# Design review: a nanobody against a Magnetospirillum HTH crp-type protein

A valine in one of the target's loops sat at the centre of this site, with all three CDRs of the starting nanobody gathered around it. The target was an HTH crp-type domain-containing protein from Magnetospirillum. Every structure and binding effect described here was computed rather than measured.

Target sequence: MLALSDTCTAAITGRGGLCACLNATLLGRLRAVAGDVRLDAGEVLFAAGSPADALYGVRHGAVMLCAWVGAERRQILSFHFSGDMVGFTDGGRHHATAIALGRASLCRIPETEMDNDPALRGHVMGILRRNLSQSLDMQVRLGRMSAAERVRALLTELHGRLGGGGELHLPMRIAEMADYLGLRPETVSREMSALRQAGVVGAFTHDGMLPILRPDGL

Starting nanobody: QVQLVESGGGLVQAGGSLRLSCAASGFTVSDASMHWYRQAPGKEREWVAAIIGRGGRIHYADSVKGRFTISRDNAKNTVYLQMNSLKPEDTAVYYCNVIVRGPDGYIGSYWGQGTQVTVSS

Predicted structure:
Amino acid sequence: MLALSDTCTAAITGRGGLCACLNATLLGRLRAVAGDVRLDAGEVLFAAGSPADALYGVRHGAVMLCAWVGAERRQILSFHFSGDMVGFTDGGRHHATAIALGRASLCRIPETEMDNDPALRGHVMGILRRNLSQSLDMQVRLGRMSAAERVRALLTELHGRLGGGGELHLPMRIAEMADYLGLRPETVSREMSALRQAGVVGAFTHDGMLPILRPDGL
Amino acid sequence: QVQLVESGGGLVQAGGSLRLSCAASGFTVSDASMHWYRQAPGKEREWVAAIIGRGGRIHYADSVKGRFTISRDNAKNTVYLQMNSLKPEDTAVYYCNVIVRGPDGYIGSYWGQGTQVTVSS
């Protein structure tokens, strides 16, 4: 794969990510200090309240960042795919819980490595700025968009982040989409059906892929 | 139905030991992320330790590392916190928390009622 690609922001070829954006020297240093983390589906990467002493770069799979309001009301704050990072905090402790959606592998980068490496810190800052922009966009979606607009915006976002091809492998179920969008699962299902009736997306394949028939209709 | 029942708290002298238990029902502890938290009077709840997933990945807060040991007994569906070399600063209500996938695939977060640990000088 393109392990030494030109930039993290350019490496969307399914193997993109922090490791793909780094030059050979920095990648060598990262391999010397980075840990390998492998998670089964549903396994916690870090819990709310636990020490935030490392950042995590997703190599393969997907991770969701979750908060619960009481026992039963889950809000998904963000999804993290190959090339994304999770674990940013301003208070030394995680605000939310990170959970693998399916089998996942990640690089664990001790927080102190950011302090010691300006080039690594620069790349990580770029990722943080993108996460901030995504969070700001999400505030507008939750506050001012209809259910239909939210579902379309999510599919547009995922289509762009996951390769932009004619099929989209959704790494999450309808329940996770609903908890991300602040909608009931039935509402998300209904809006997905409306997009299919309009010829924008197809029926899910046996492999769980969603055909994107008219990307401009998202 | 997910339920967690903590036990094993009590009054102990500084330097002593206690073992807390978290008996779980409605899920299998080996499939879950099991956590201990504690809350001292007037303070925010503090994360203490975790044993996570089938691999049993173990983590500790710095304040307890070397003194506390988390373990699980899959046959009894129970998680333990062995607390050695206890200090007055360890005085708190200790809570068991689980993050677990239910039968419908939903991943939830559940809490026990807590058990009091008091360490006197």
């Amino acid at each position: 794969m393109l392990a030494l690609s030109d930039t993290c922001t350019a490496a969307i070829t399914g193997r993109g990510g922090l490791c793909a954006c780094l030059n050979a020297t920095l990648l060598g240093r990262l391999r010397a200090v980075a840990g390998d983390v492998r998670l089964d589906a549903g396994e916690v990467l870090f819990a709310a309240g636990s020490p935030a002493d490392a950042l995590y770069g997703v190599r393969h799979g997907a991770v969701m960042l979750c908060a619960w309001v009481g026992a039963e009301r889950r809000q998904i704050l963000s999804f993290h795919f190959s090339g994304d990072m999770v674990g940013f905090t301003d208070g030394g402790r995680h605000h939310a819980t990170a959970i693998a959606l399916g089998r996942a592998s990640l690089c664990r980068i001790p927080e102190t490595e950011m302090d010691n490496d300006p080039a690594l810190r620069g790349h990580v800052m770029g990722i943080l700025r993108r996460n901030l922009s995504q969070s700001l966009d999400m505030q507008v979606r939750l506050g001012r968009m209809s259910a239909a607009e939210r579902v379309r915006a999510l599919l547009t976002e995922l289509h762009g982040r996951l390769g932009g091809g004619g099929e989209l492998h959704l790494p999450m179920r309808i329940a996770e989409m609903a908890d991300y969008l602040g909608l009931r699962p039935e509402t998300v299902s209904r809006e997905m059906s409306a997009l299919r009736q309009a010829g924008v997306v197809g029926a899910f394949t046996h492999d769980g892929m969603l055909p994107i028939l008219r990307p401009d209709g998202l | 139905q997910v339920q967690l029942v903590e036990s094993g708290g009590g009054l102990v002298q500084a330097g002593g030991s206690l073992r807390l238990s978290c008996a779980a029902s409605g899920f299998t502890v080996s499939d879950a992320s099991m956590h201990w938290y504690r809350q001292a009077p007037g303070k925010e709840r503090e994360w203490v330790a975790a044993i996570i997933g089938r691999g049993g990945r173990i983590h500790y807060a710095d304040s307890v590392k070397g003194r506390f040991t988390i373990s699980r007994d899959n046959a009894k569906n129970t998680v333990y916190l062995q607390m050695n070399s206890l200090k007055p600063e360890d005085t708190a209500v200790y809570y068991c928390n689980v993050i677990v996938r239910g039968p419908d695939g939903y991943i939830g977060s559940y809490w026990g009622q807590g058990t009091q640990v008091t360490v006197s000088s």

That valine was target V44. Binder S33, I52 and I99 rested against it, binder S33 and R57 hydrogen-bonded to its backbone, and R57 also paired with target E43. The binder's framework residues Y37 and W47 met the target loop from A48 to P51, while CDR3 covered strand residues including target M64, W68, R74 and I99. This design was the first running best.

## 1. Y106->F

This change removed the hydroxyl from binder Y106, a CDR3 residue that lay against target R74. Put simply, Y106->F was predicted to make the binder stick to the target less tightly.

F106 still lay against R74, and binder I107 picked up a contact with target G42. The hydroxyl may have suited these polar surroundings, but the contacts did not explain the loss.

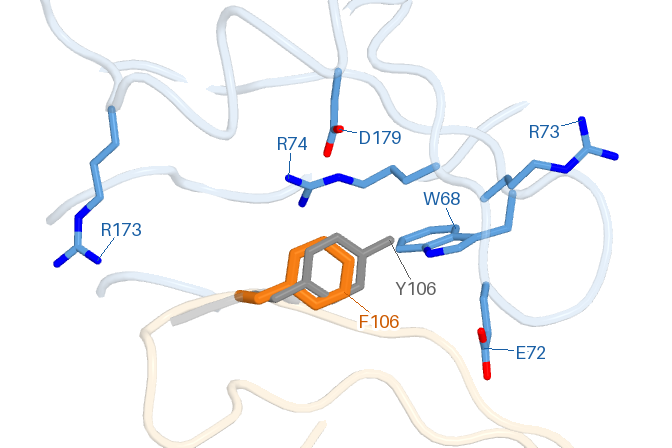
Y106->F, with the old side chain in gray, the new one in orange, and target residues including W68, R74 and R173 in blue. Dashes in these pictures mark polar contacts in a single prediction; the text goes by what most predictions agree on, which may be fewer bonds.

## 2. G108->D

Binder G108 in CDR3, which only grazed target W68, became an aspartate. The modelled grip of the G108->D variant on the target loosened.

D108 hydrogen-bonded to W68, and its neighbours shifted: binder Y106 reached target A175, while binder I107 left target I99 for target G42 and L101. The new bond probably did not repay the cost of fitting a charged side chain where the loop had a flexible glycine.

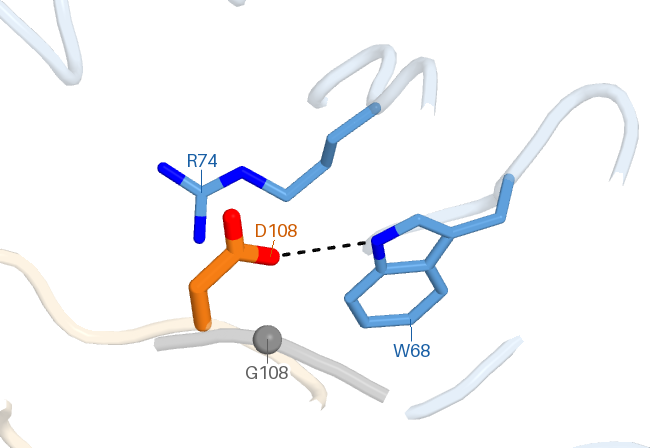
G108->D beside target W68 and R74.

## 3. R57->Q

Binder R57 in CDR2 formed a salt bridge with target E43 and a hydrogen bond to the backbone of target V44. The predicted binding outcome for R57->Q, with the running best as the point of comparison, was a large loss.

Q57 made no lasting contact with the target. Glutamine can donate hydrogen bonds, but it is neutral and shorter than arginine, so it likely lacked both the charge and the reach.

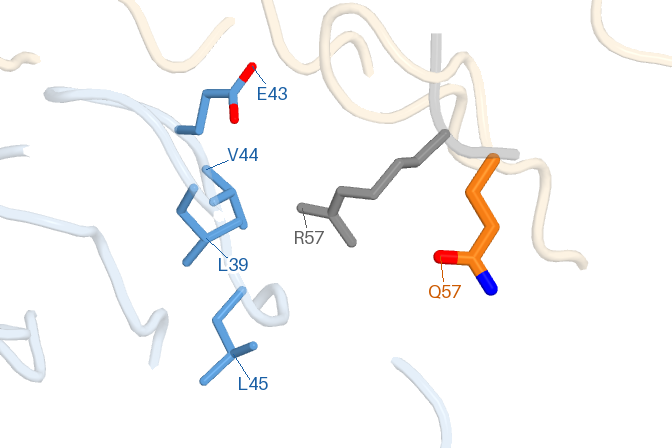
R57->Q with target L39, E43, V44 and L45.

## 4. S109->W

Tryptophan replaced binder S109, a small CDR3 residue tucked against target W68. The computed call on S109->W: far worse.

W109 touched target W68 and R74, and new packing appeared between binder H35 and target V44, binder Y106 and target A175, and binder I107 and target G42. However, binder Y37 lost its hydrogen bond to the target A48 backbone, and I107 came off target I99. The bulky ring seemed to have nudged the nanobody out of its original seat.

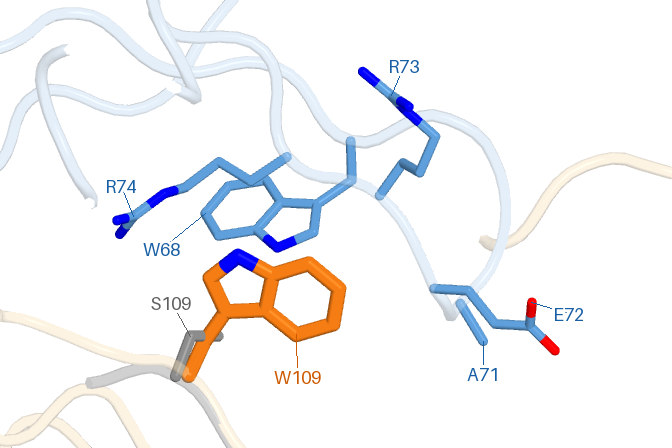
S109->W near target W68, E72 and R74, with the old binder laid onto the new pose.

## 5. G53->I

Binder G53 in CDR2, in only faint contact with target E43, became isoleucine. In the G53->I variant, the bond with the target was predicted to be weaker than in the running best.

I53 pressed against E43, while binder Y106 and I107 gained contacts with target A175 and G42, respectively. A hydrocarbon side chain is a poor partner for a carboxylate, and a branched residue may also have strained the loop.

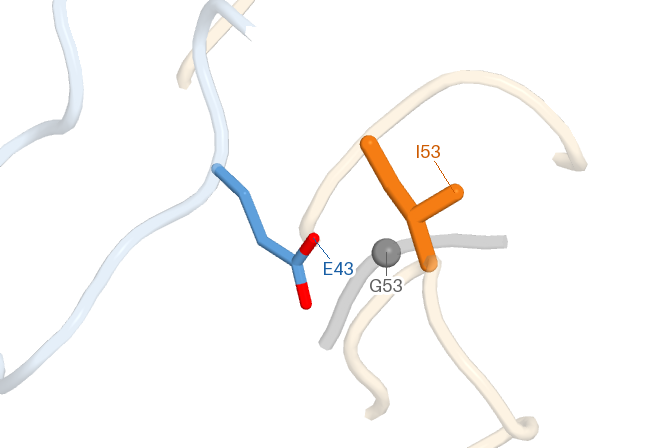
G53->I next to target E43.

## 6. R54->H

Here R54->H was examined, at a CDR2 position where the binder's arginine just brushed target D40. Predicted binding was enhanced by it, and the change was carried forward in the new running best.

H54 likewise only brushed D40. Binder I107 gained a contact with target G42, but so had it in several losing candidates, so the contacts left the improvement unexplained.

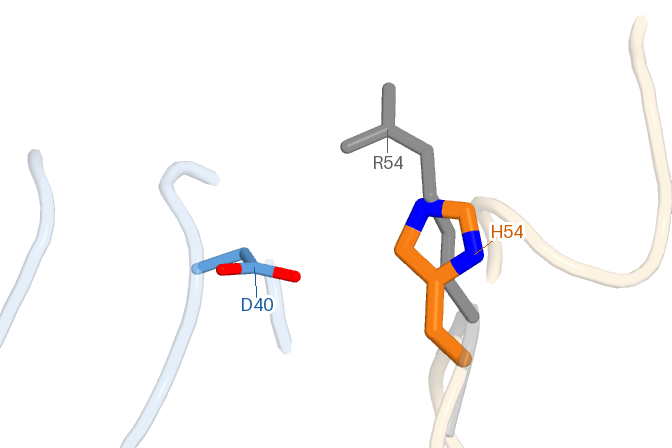
R54->H alongside target D40.

## 7. R57->N

Asparagine took the place of binder R57, the CDR2 partner of target E43 and the V44 backbone. Put simply, R57->N was expected to make the binder stick far less tightly than the running best.

N57 had no stable hold on the target, and binder I52 lost its packing against E43. Binder H54 gained a backbone hydrogen bond to E43, and binder Y106 hydrogen-bonded to target R74 and touched target A175. These additions apparently could not replace what the long, charged arginine had supplied.

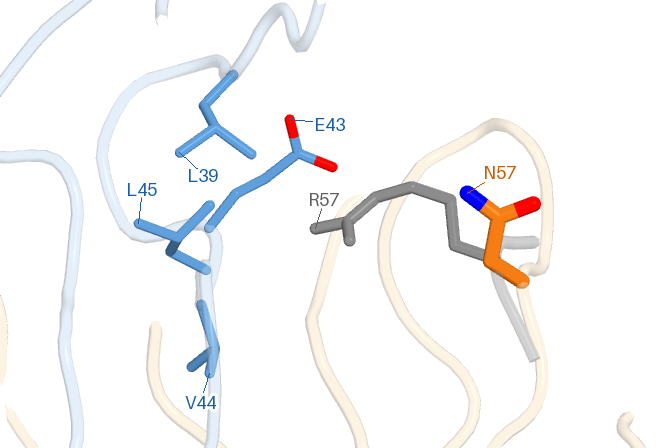
R57->N facing target L39, E43, V44 and L45.

## 8. D104->S

Binder D104 in CDR3, which made a backbone hydrogen bond to target R173, became serine. The predicted grip of the D104->S variant loosened.

S104 hardly reached R173, the backbone bond passed to binder G105, and binder I99 lost contact with target T97. Aspartate may have helped by shaping the loop, or by offsetting the positive charges of target R173 and nearby binder R101.

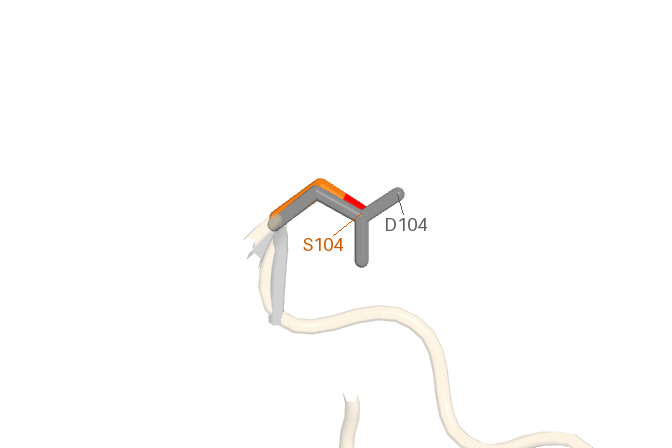
D104->S, with no target residue close enough to be drawn.

## 9. I107->L

Binder I107 in CDR3 nestled against target G42, M64 and I99 and made a backbone hydrogen bond to target R74. Against the running best, the computed outcome for I107->L was a large loss.

The variant could not be placed reliably on the target, so its contacts were unknown. Leucine is the same size as isoleucine and similarly hydrophobic but branches one carbon farther out, which suggested that this patch was sensitive to shape.

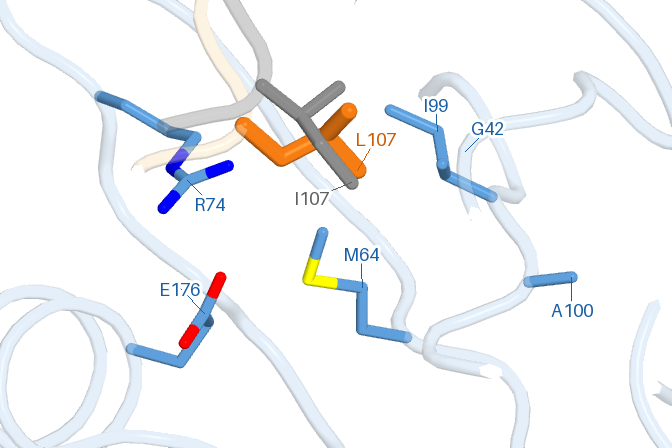
I107->L among target G42, M64, R74 and I99.

## 10. S109->N

This candidate put asparagine in place of binder S109, the CDR3 residue resting on target W68. The predicted call on S109->N: worse.

N109 kept the W68 contact, and binder G105 gained a backbone hydrogen bond to target R173. Yet binder I99 lost target T97, and binder I107 lost target M64. As with tryptophan, a larger residue here appeared to disturb packing elsewhere.

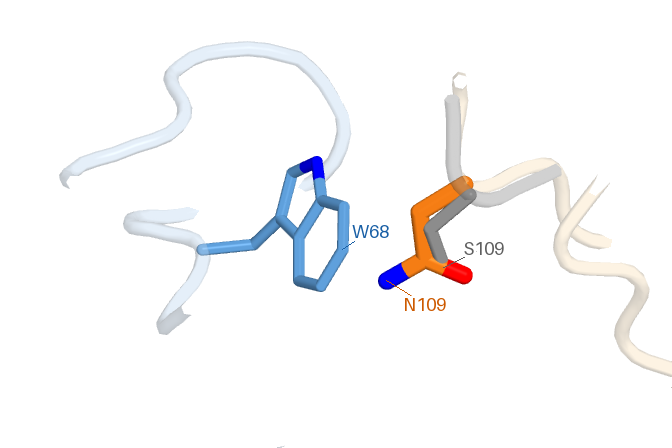
S109->N beside target W68.

## 11. G55->R

Binder G55 in CDR2, which had no consistent contact with the target, became arginine. In the G55->R variant, the modelled bond with the target was stronger than in the running best, so R55 was carried forward with H54.

R55 formed a salt bridge with target E43 and a hydrogen bond to the backbone of target R38. The gain likely came from a long, positive side chain reaching an acidic stretch of the target without displacing existing contacts.

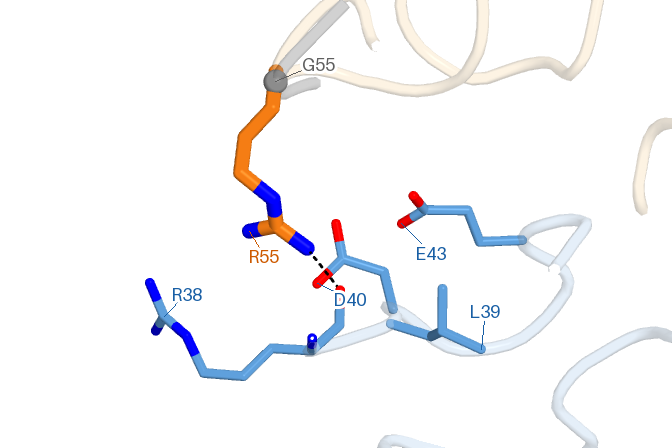
G55->R with target R38, L39, D40 and E43.

## 12. R57->Y

Here R57->Y was examined, exchanging the binder arginine that held target E43 and the V44 backbone for an aromatic residue. Computed binding was greatly diminished by it.

Y57 merely skimmed target R38, although binder H54 gained a backbone hydrogen bond to E43. Size and a hydroxyl were apparently no substitute for the charged guanidinium group, even with binder R55 now present.

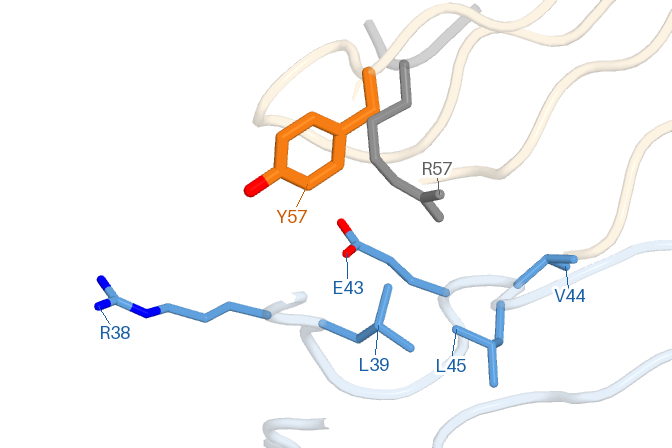
R57->Y near target R38, E43 and V44.

## 13. R55->S

Serine replaced binder R55, which linked CDR2 to target E43 and the backbone of target R38. Put simply, R55->S made the binder stick less tightly in the prediction.

S55 found no regular partner on the target. Its short, neutral side chain probably could not span the gap, leaving the position as unengaged as it had been with glycine.

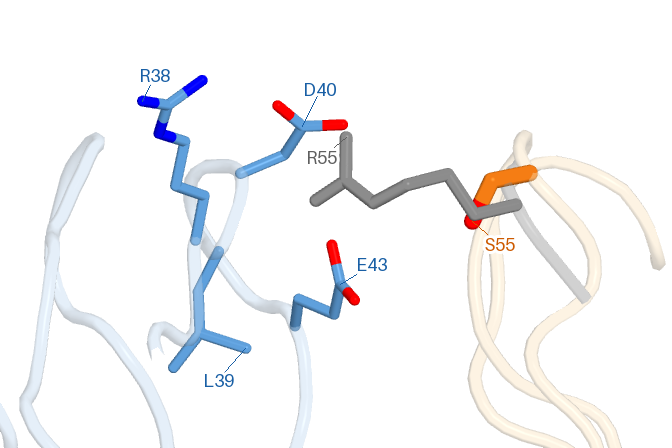
R55->S opposite target R38, L39, D40 and E43.

## 14. S33->D

Binder S33 in CDR1, which sat against target V44 and hydrogen-bonded to its backbone, became aspartate. The expected grip of the S33->D variant loosened sharply.

No trustworthy bound arrangement emerged, so any explanation was tentative. Aspartate lacks serine's hydrogen-bond donor, and it would have brought a negative charge against a valine and close to target E43.

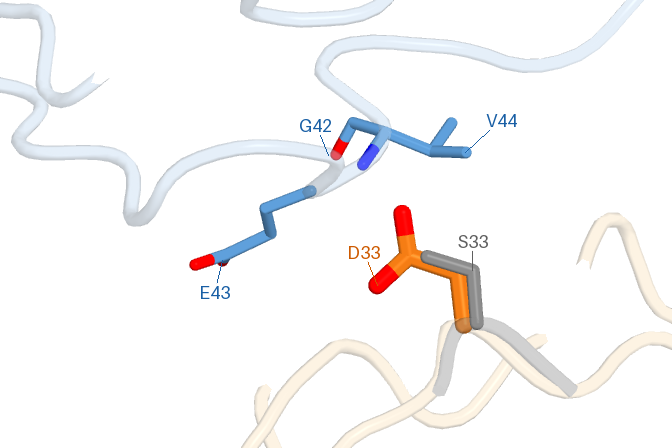
S33->D near target G42, E43 and V44, with the variant laid onto the earlier design's pose.

## 15. R57->M

Methionine, long and flexible but uncharged, replaced binder R57, which had engaged target E43 and the V44 backbone. The predicted outcome for R57->M, compared with the running best, was a large loss.

M57 did not settle against the target. Taken with glutamine, asparagine and tyrosine, this implied that length alone was insufficient, and that the position also needed arginine's charge and hydrogen-bond donors.

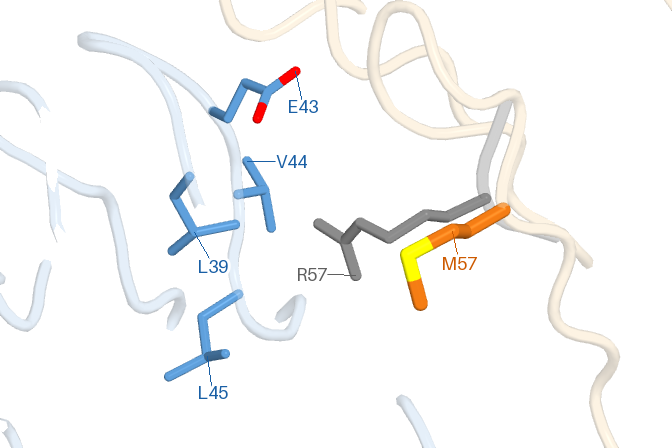
R57->M alongside target L39, E43, V44 and L45.

## 16. R55->Y

Binder R55, the CDR2 residue bonded to target E43 and the R38 backbone, became tyrosine. The modelled call on R55->Y: worse.

Y55 kept no persistent contact with the target. Since a large neutral residue fell short as a small one had, the benefit of arginine probably lay in its charged tip more than its bulk.

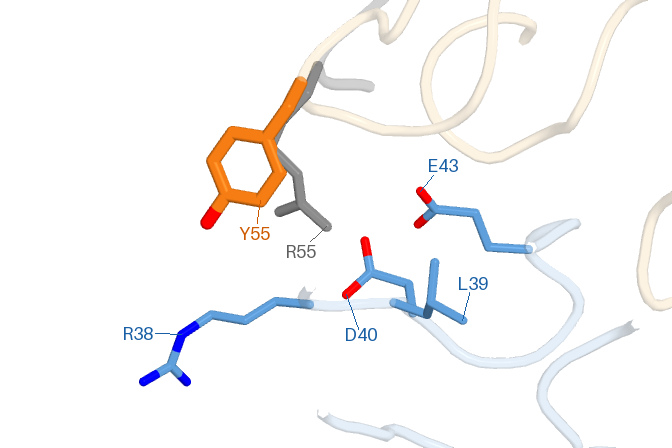
R55->Y with target R38, L39, D40 and E43.

## 17. I52->Y

Tyrosine replaced binder I52, a CDR2 residue lying against target E43 and V44. In the I52->Y variant, the predicted bond with the target was stronger than in the running best, and the change was kept.

Y52 covered the same target residues, while binder R55 gained packing against target R38 and a salt bridge with target D40. The broad ring may have fitted this loop better and helped reposition R55, so part of the benefit could have been indirect.

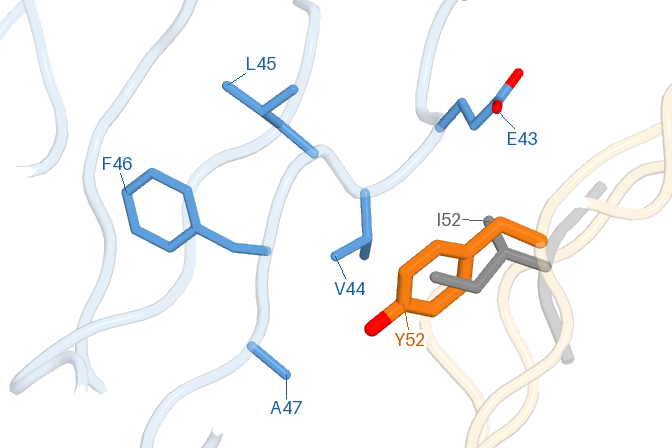
I52->Y beside target E43, V44, L45, F46 and A47.

## The best design and what the predictions favored

Best design overall: QVQLVESGGGLVQAGGSLRLSCAASGFTVSDASMHWYRQAPGKEREWVAAIYGHRGRIHYADSVKGRFTISRDNAKNTVYLQMNSLKPEDTAVYYCNVIVRGPDGYIGSYWGQGTQVTVSS

This design carried I52->Y/R54->H/G55->R, all in CDR2. It was predicted to bind far better than the starting nanobody, and its interface was modelled with confidence. Binder H54 now hydrogen-bonded to target D40. Binder R55 had its salt bridge with D40 rather than E43, though it also lay near the like charge of target R103.

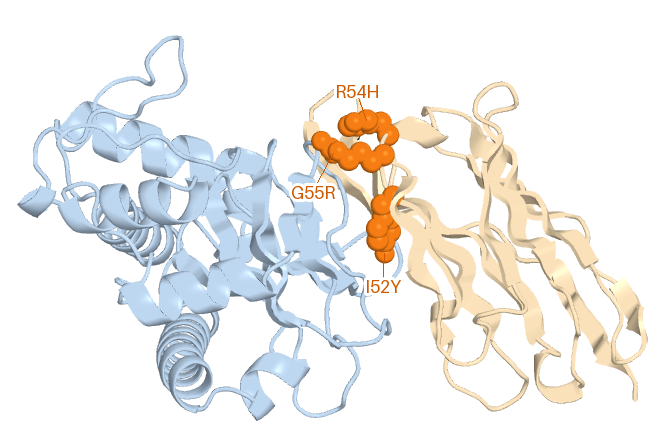
The whole final complex, with the target in pale blue, the binder in pale orange, and the side chains of I52->Y/R54->H/G55->R as orange spheres.

The predictions favored a binder that held the target loop from D40 to V44 through both its acidic side chains and its backbone. Arginine at binder position 57 was the clearest requirement, as every replacement tried brought a large predicted loss. Another arginine at 55 extended that hold, tyrosine at 52 covered target E43 and V44, and a small, neutral serine suited position 33. Histidine was preferred to arginine at 54, for less clear reasons.

In CDR3, the predictions favored what was already there: isoleucine at 107 against target M64 and I99, tyrosine at 106 against target R74, aspartate at 104 near target R173, and small residues at 108 and 109 beside target W68. Binder Y37, W47 and I99 also formed part of the interface but were never varied.

The changes to avoid, by these predictions, were neutral residues at binder positions 55 and 57, an acid at 33, a branched hydrophobe at 53, larger side chains at 108 or 109, and even the mild-looking swap to leucine at 107. New contacts alone were a poor guide, since several candidates added them and still lost predicted binding.